# Interface edits in a minibinder against a response regulator receiver domain

Target, from a *Tranquillimonas alkanivorans* response regulator receiver domain-containing protein: MGICRSVVIVEDNVLIALDLADHCEELGLHVMAVAHSAAQARERFAGLRPDAVLSDLELGAGPDGADAVRELRAELPEIRVVFITAATRRASLERMMALRPDAVLRKPVRRAELAEALGVTLLRPSR

Starting minibinder, 65 residues: QYDVEAESDDGYVRIRISRKTLRKLLRKNGSDLNKKLSAVDMKIRDGYVYLEMSKSEFEDFAKLL

The target site combines a hydrophobic patch (Val14, Leu15, Leu18, Ala21 and Val34), an acidic stretch (Asp19, Asp22 and Glu25) and a polar flank (Asp12, Asn13, His36, Gln40 and Arg44). The binder meets it mainly with helix 1, helix 2 and strand 3. All structures are computed, and each change in binding is a prediction model's assessment of the interface rather than a measurement.

Each step edits the parent sequence, the best design up to that point.

## 1. L22F + R27I

L22F + R27I is strongly disfavored by the calculation. In the parent's helix 1, Leu22 rests against target Leu18, and Arg27 grazes target Leu15. The variant has no reliable modelled placement. Phenylalanine may crowd the contact, or losing arginine may weaken attraction to an acidic surface, but the two effects cannot be separated.

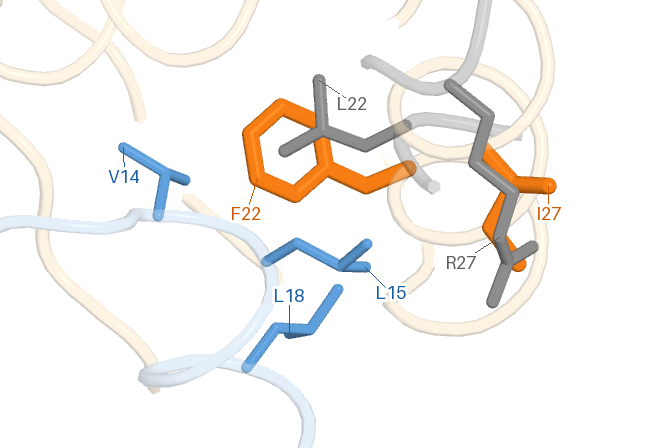
L22F + R27I near target Val14, Leu15 and Leu18, with old side chains in gray, new ones in orange and target residues in blue. Each close-up shows one of several predicted models, with close polar atoms joined by dashes; the text follows the consensus of the predictions, so the two can differ.

## 2. L22V + N34W

With L22V + N34W, computed binding goes down sharply. Binder Asn34, in helix 2, lies against target Val14 and hydrogen-bonds to the backbone of target Asp12 and Val14. Tryptophan is unlikely to reproduce the bonds of this small amide, while valine shortens the side chain facing target Leu18. These are inferences from the parent, since the variant is not docked with confidence.

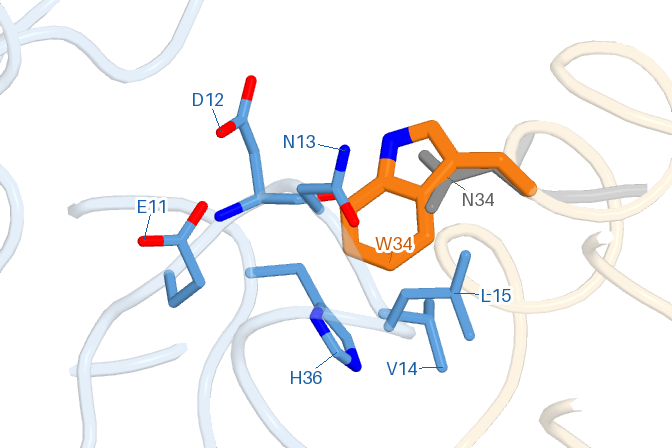
N34W laid onto the parent's pose, near target Asp12, Asn13, Val14 and His36.

## 3. V40T + D41R

V40T + D41R comes out behind in the prediction. Binder loop position 40 hydrogen-bonds to target Arg44 through its backbone, and threonine preserves this. In strand 3, binder Asp41 forms a salt bridge with target Arg44, whereas Arg41 pairs with target Glu43. The new pairing may be a poor exchange, although the threonine could also contribute.

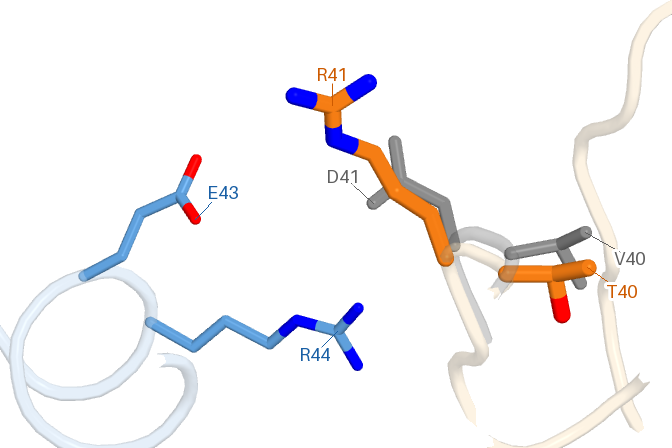
V40T + D41R beside target Glu43 and Arg44.

## 4. R19Q + L37R

For R19Q + L37R, predicted affinity is much lower, and no dependable binding mode emerges. In the parent, Arg19 of helix 1 forms salt bridges with target Asp22 and Glu25, and Leu37 of helix 2 covers target Val14. The edits remove a charge from the acidic part of the site and add one at the hydrophobic part, both plausible mismatches.

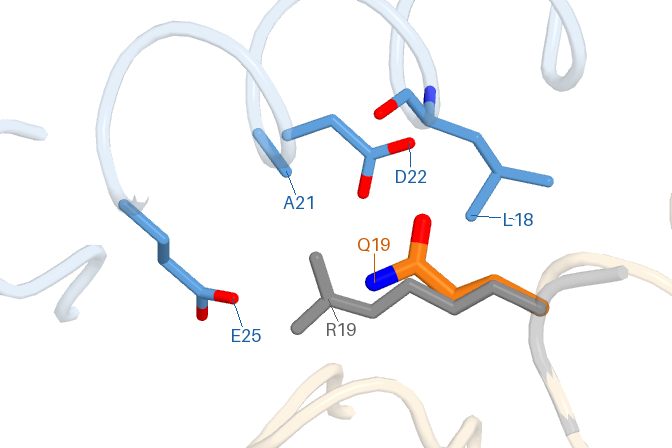
R19Q superimposed on the parent's pose, with target Leu18, Ala21, Asp22 and Glu25.

## 5. R19M + R45K

R19M + R45K is predicted to be highly deleterious. Binder Met19 lies along target Leu18, Ala21 and Asp22 but cannot form the arginine's salt bridges. In strand 3, Lys45 gains a backbone hydrogen bond to target Glu25, which Arg45 only brushes, and so does binder Asp46. Meanwhile, binder Arg23 loses target Leu18, and binder Ile44 loses target Val34. The added contacts probably fail to replace the charge pairing at position 19.

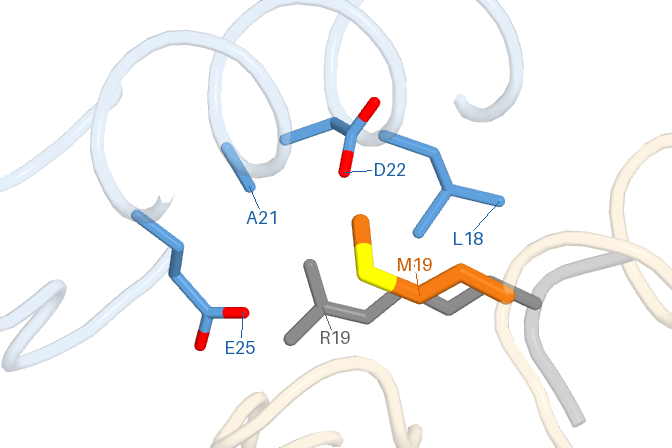
R19M facing target Leu18, Ala21, Asp22 and Glu25.

## 6. R14Y + R23K

R14Y + R23K is predicted to be neutral and is not carried forward. Binder position 14, in strand 2, has no stable target contact with either side chain. In helix 1, Lys23 retains the arginine's salt bridges to target Asp19 and Asp22 and its contact with target Leu15 and Leu18, though not its hydrogen bond to the Leu18 backbone. Lysine seems an adequate substitute, as it also carries a positive charge on a long aliphatic stem.

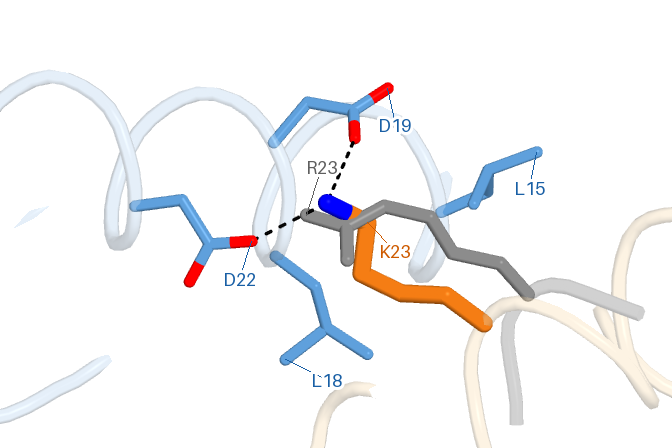
R23K among target Leu15, Leu18, Asp19 and Asp22.

## 7. N34D + I44M

N34D + I44M is disfavored by the calculation. Binder Asp34 hydrogen-bonds to the target backbone at Val14 and Leu15, where asparagine uses Asp12 and Val14. In strand 3, Met44 meets target Leu18, Ala21 and Val34 just as isoleucine does, but binder Arg23 loses its hold on Leu18. A new carboxylate near target Asp12 or the greater flexibility of methionine could account for the decline.

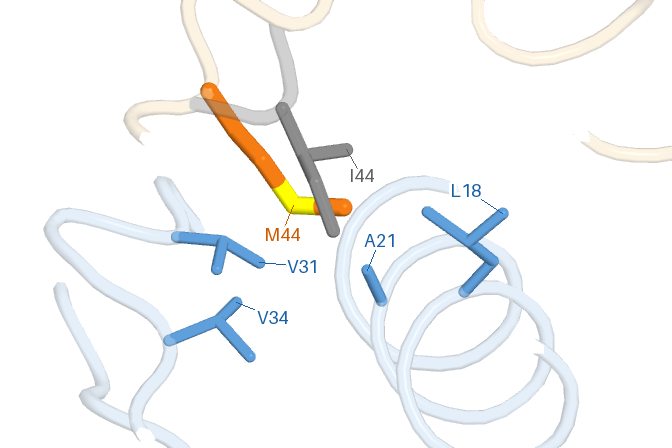
I44M against target Leu18, Ala21, Val31 and Val34.

## 8. L22V + L26W

L22V + L26W falls far behind in the prediction. Binder Val22 still reaches target Leu18. One turn along helix 1, Leu26 covers target Val14 and Leu15, whereas Trp26 contacts Asn13 and Leu15. Binder Arg23 again loses target Leu18, and contacts gained elsewhere do not compensate. The indole may fit the patch poorly, but L22V, shared with step 2, could also be responsible.

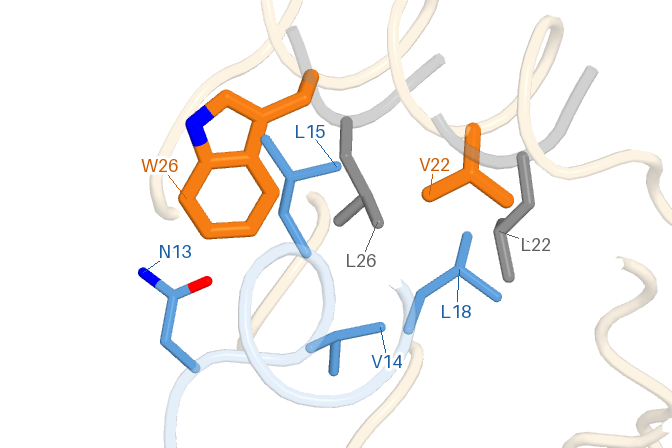
L22V + L26W with target Asn13, Val14, Leu15 and Leu18.

## 9. R23D + L37A

After R23D + L37A, computed binding drops steeply, and the binder's placement becomes uncertain. Aspartate puts a negative charge where binder Arg23 pairs with target Asp19 and Asp22, so repulsion is likely. Alanine also removes most of the side chain with which binder Leu37 covers target Val14.

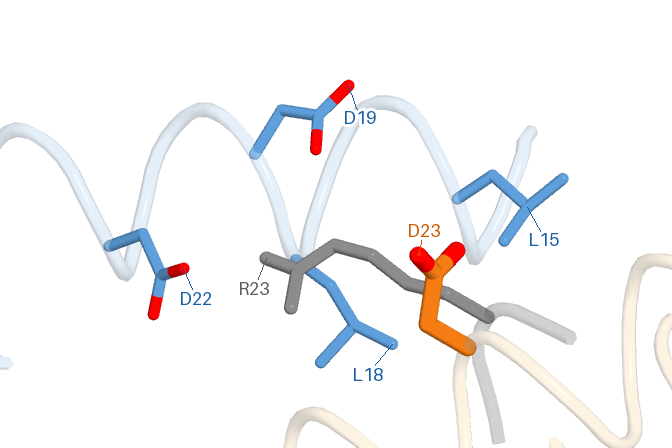
R23D near target Leu15, Leu18, Asp19 and Asp22.

## 10. S38M + D41S

S38M + D41S lowers predicted affinity. In binder helix 2, Met38 keeps the serine's contact with target His36 and its backbone hydrogen bond to target Gln40, but loses the bond to the backbone of target Asp12. Binder Ser41 only skims target Arg44, with no salt bridge. Each edit thus gives up a polar interaction, and either loss might matter.

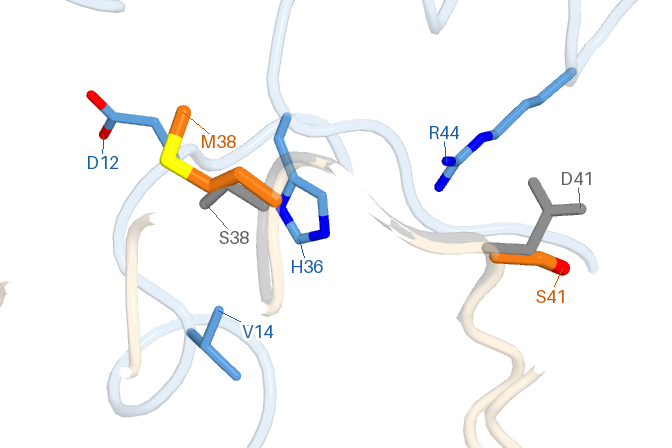
S38M + D41S with target Asp12, Val14, His36 and Arg44.

## 11. R23K + R45D

R23K + R45D comes out ahead in the prediction and becomes the parent sequence. Binder Lys23 behaves as in step 6, keeping both salt bridges and lying against target Leu15, Leu18 and Asp19, while binder Arg19 again gains contact with target Leu18. Binder Asp45 makes no persistent contact, where arginine has a marginal one with target Glu25. The comparison with step 6 points toward R45D, unless R14Y masks a benefit of lysine there. The contacts do not explain the gain.

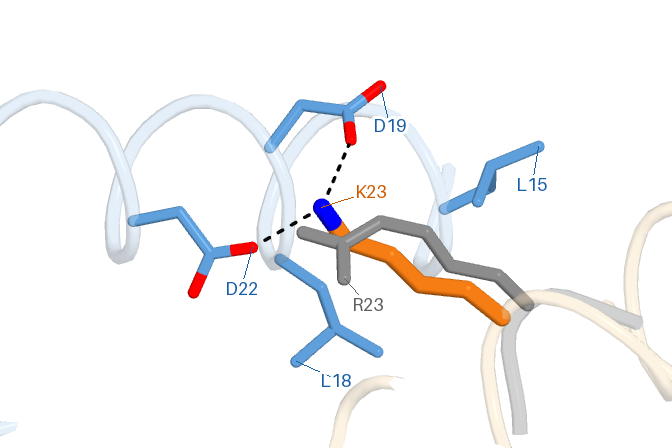
R23K alongside target Leu15, Leu18, Asp19 and Asp22.

## 12. K23D + R27V

K23D + R27V is heavily disfavored by the calculation, which yields no trustworthy complex. In the parent, Lys23 pairs with target Asp19 and Asp22, and Arg27 now leans on target Leu15. The edits remove both positive charges and set an acid opposite acids. Together with step 9, this suggests that aspartate is unsuitable at binder position 23, although neither step tests it alone.

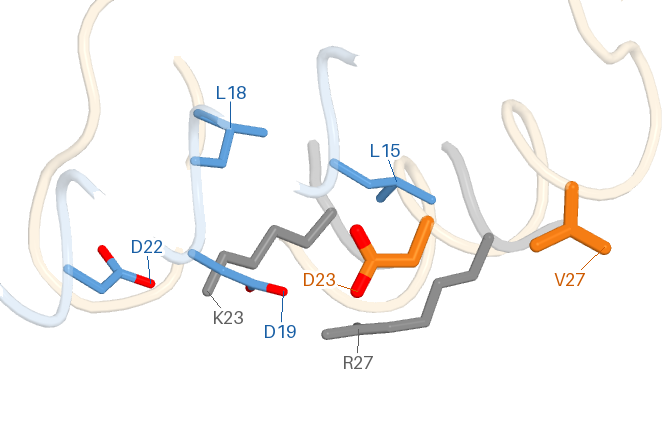
K23D + R27V near target Leu15, Leu18, Asp19 and Asp22.

## 13. S38T + I44V

S38T + I44V is predicted to be beneficial, and both edits enter the parent sequence. Binder Thr38 keeps the contacts with target His36 and Gln40 and, unlike methionine, remains small and polar. Binder Val44 sits against target Val31 and Val34, where isoleucine meets Leu18 and Val34.

In helix 2, binder Asn34 recovers its hydrogen bond to the backbone of target Asp12, and binder Leu37 regains target Val14. The two conservative edits may seat the binder better as a whole, even though binder Asp45 now approaches the like charge of target Glu25.

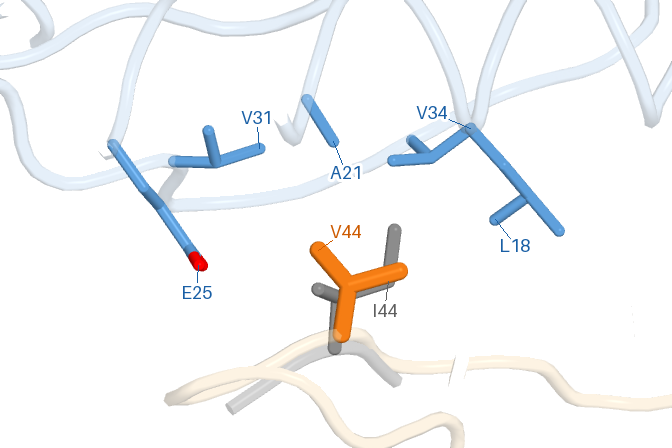
I44V with target Leu18, Ala21, Glu25, Val31 and Val34.

## 14. D41E + D46L

D41E + D46L leaves computed binding essentially unchanged, and the parent sequence stays. Binder Asp41 by now has only a glancing contact with target Arg44, and the longer glutamate does no more. Binder loop position 46 hydrogen-bonds to target Glu25 through its backbone with either residue, which may explain why so different a side chain is tolerated.

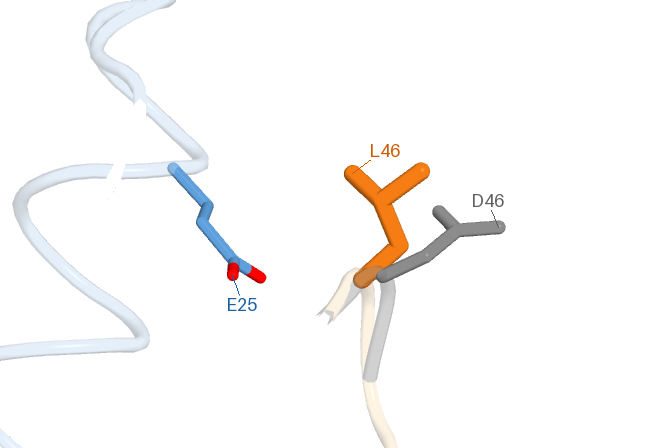
D46L beside target Glu25.

## 15. R19V + K23Y

With R19V + K23Y, predicted affinity is far lower, and the model finds no convincing arrangement. The parent's Arg19 and Lys23 together form the salt bridges to target Asp19, Asp22 and Glu25, and both touch target Leu18. Valine and tyrosine offer nonpolar surface but no positive charge, which probably leaves the acidic stretch without partners.

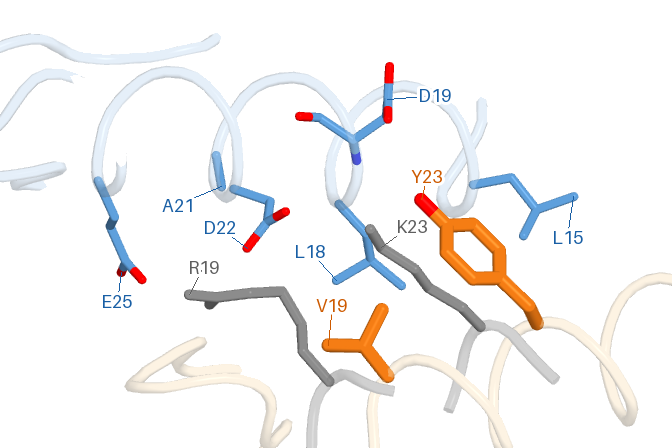
R19V + K23Y facing target Leu15, Leu18, Asp19, Ala21, Asp22 and Glu25.

## 16. L26I + D41S

L26I + D41S comes out about level in the prediction and is not retained. Binder Ile26 covers target Val14 and Leu15 as leucine does, consistent with their similar size and chemistry. Binder Ser41, like aspartate, scarcely reaches target Arg44. This tolerance need not apply to step 10, where the parent still has a salt bridge to lose.

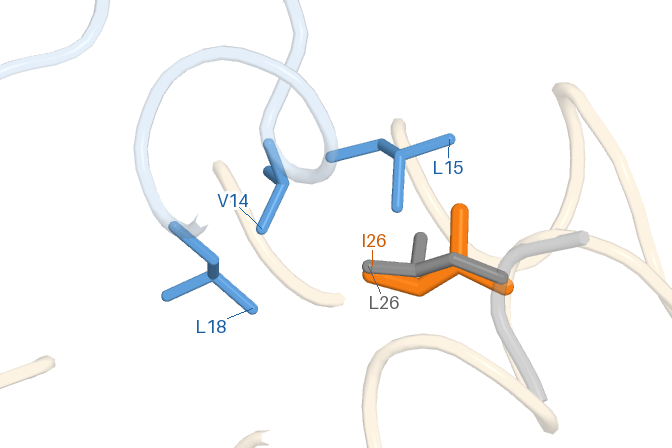
L26I against target Val14, Leu15 and Leu18.

## The final design and what the target wants

The best design comes from step 13. It carries R23K + S38T + I44V + R45D, has a confidently modelled interface and is far ahead of the start in predicted binding.

Final sequence: QYDVEAESDDGYVRIRISRKTLKKLLRKNGSDLNKKLTAVDMKVDDGYVYLEMSKSEFEDFAKLL

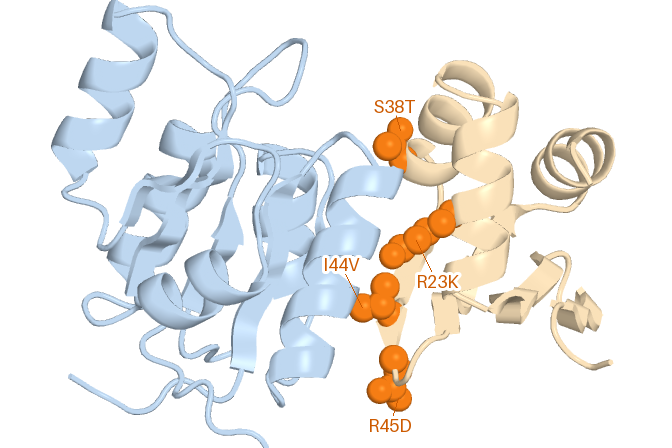
The final complex, with the target in pale blue, the binder in pale orange and the side chains that differ from the start as orange spheres.

The predictions favor long, positively charged side chains at binder positions 19 and 23, opposite target Asp19, Asp22 and Glu25. Arginine serves at 19, and lysine or arginine at 23. Every variant lacking either charge is strongly disfavored, although each carries two edits.

Over the target's hydrophobic patch, they favor moderately sized nonpolar binder residues: Leu22, leucine or isoleucine at 26, Leu37, Met42 and Val44. At the polar flank, they favor compact hydrogen-bonding residues, with binder Asn34 engaging the target backbone and Thr38 beside target His36. Binder positions 40, 46 and 47 contribute through their backbones, and position 41 appears tolerant once its salt bridge has lapsed.

The paired edits suggest avoiding acids at binder positions 23 and 34, large aromatics at 22, 26 and 34, and a charged or very small residue at 37.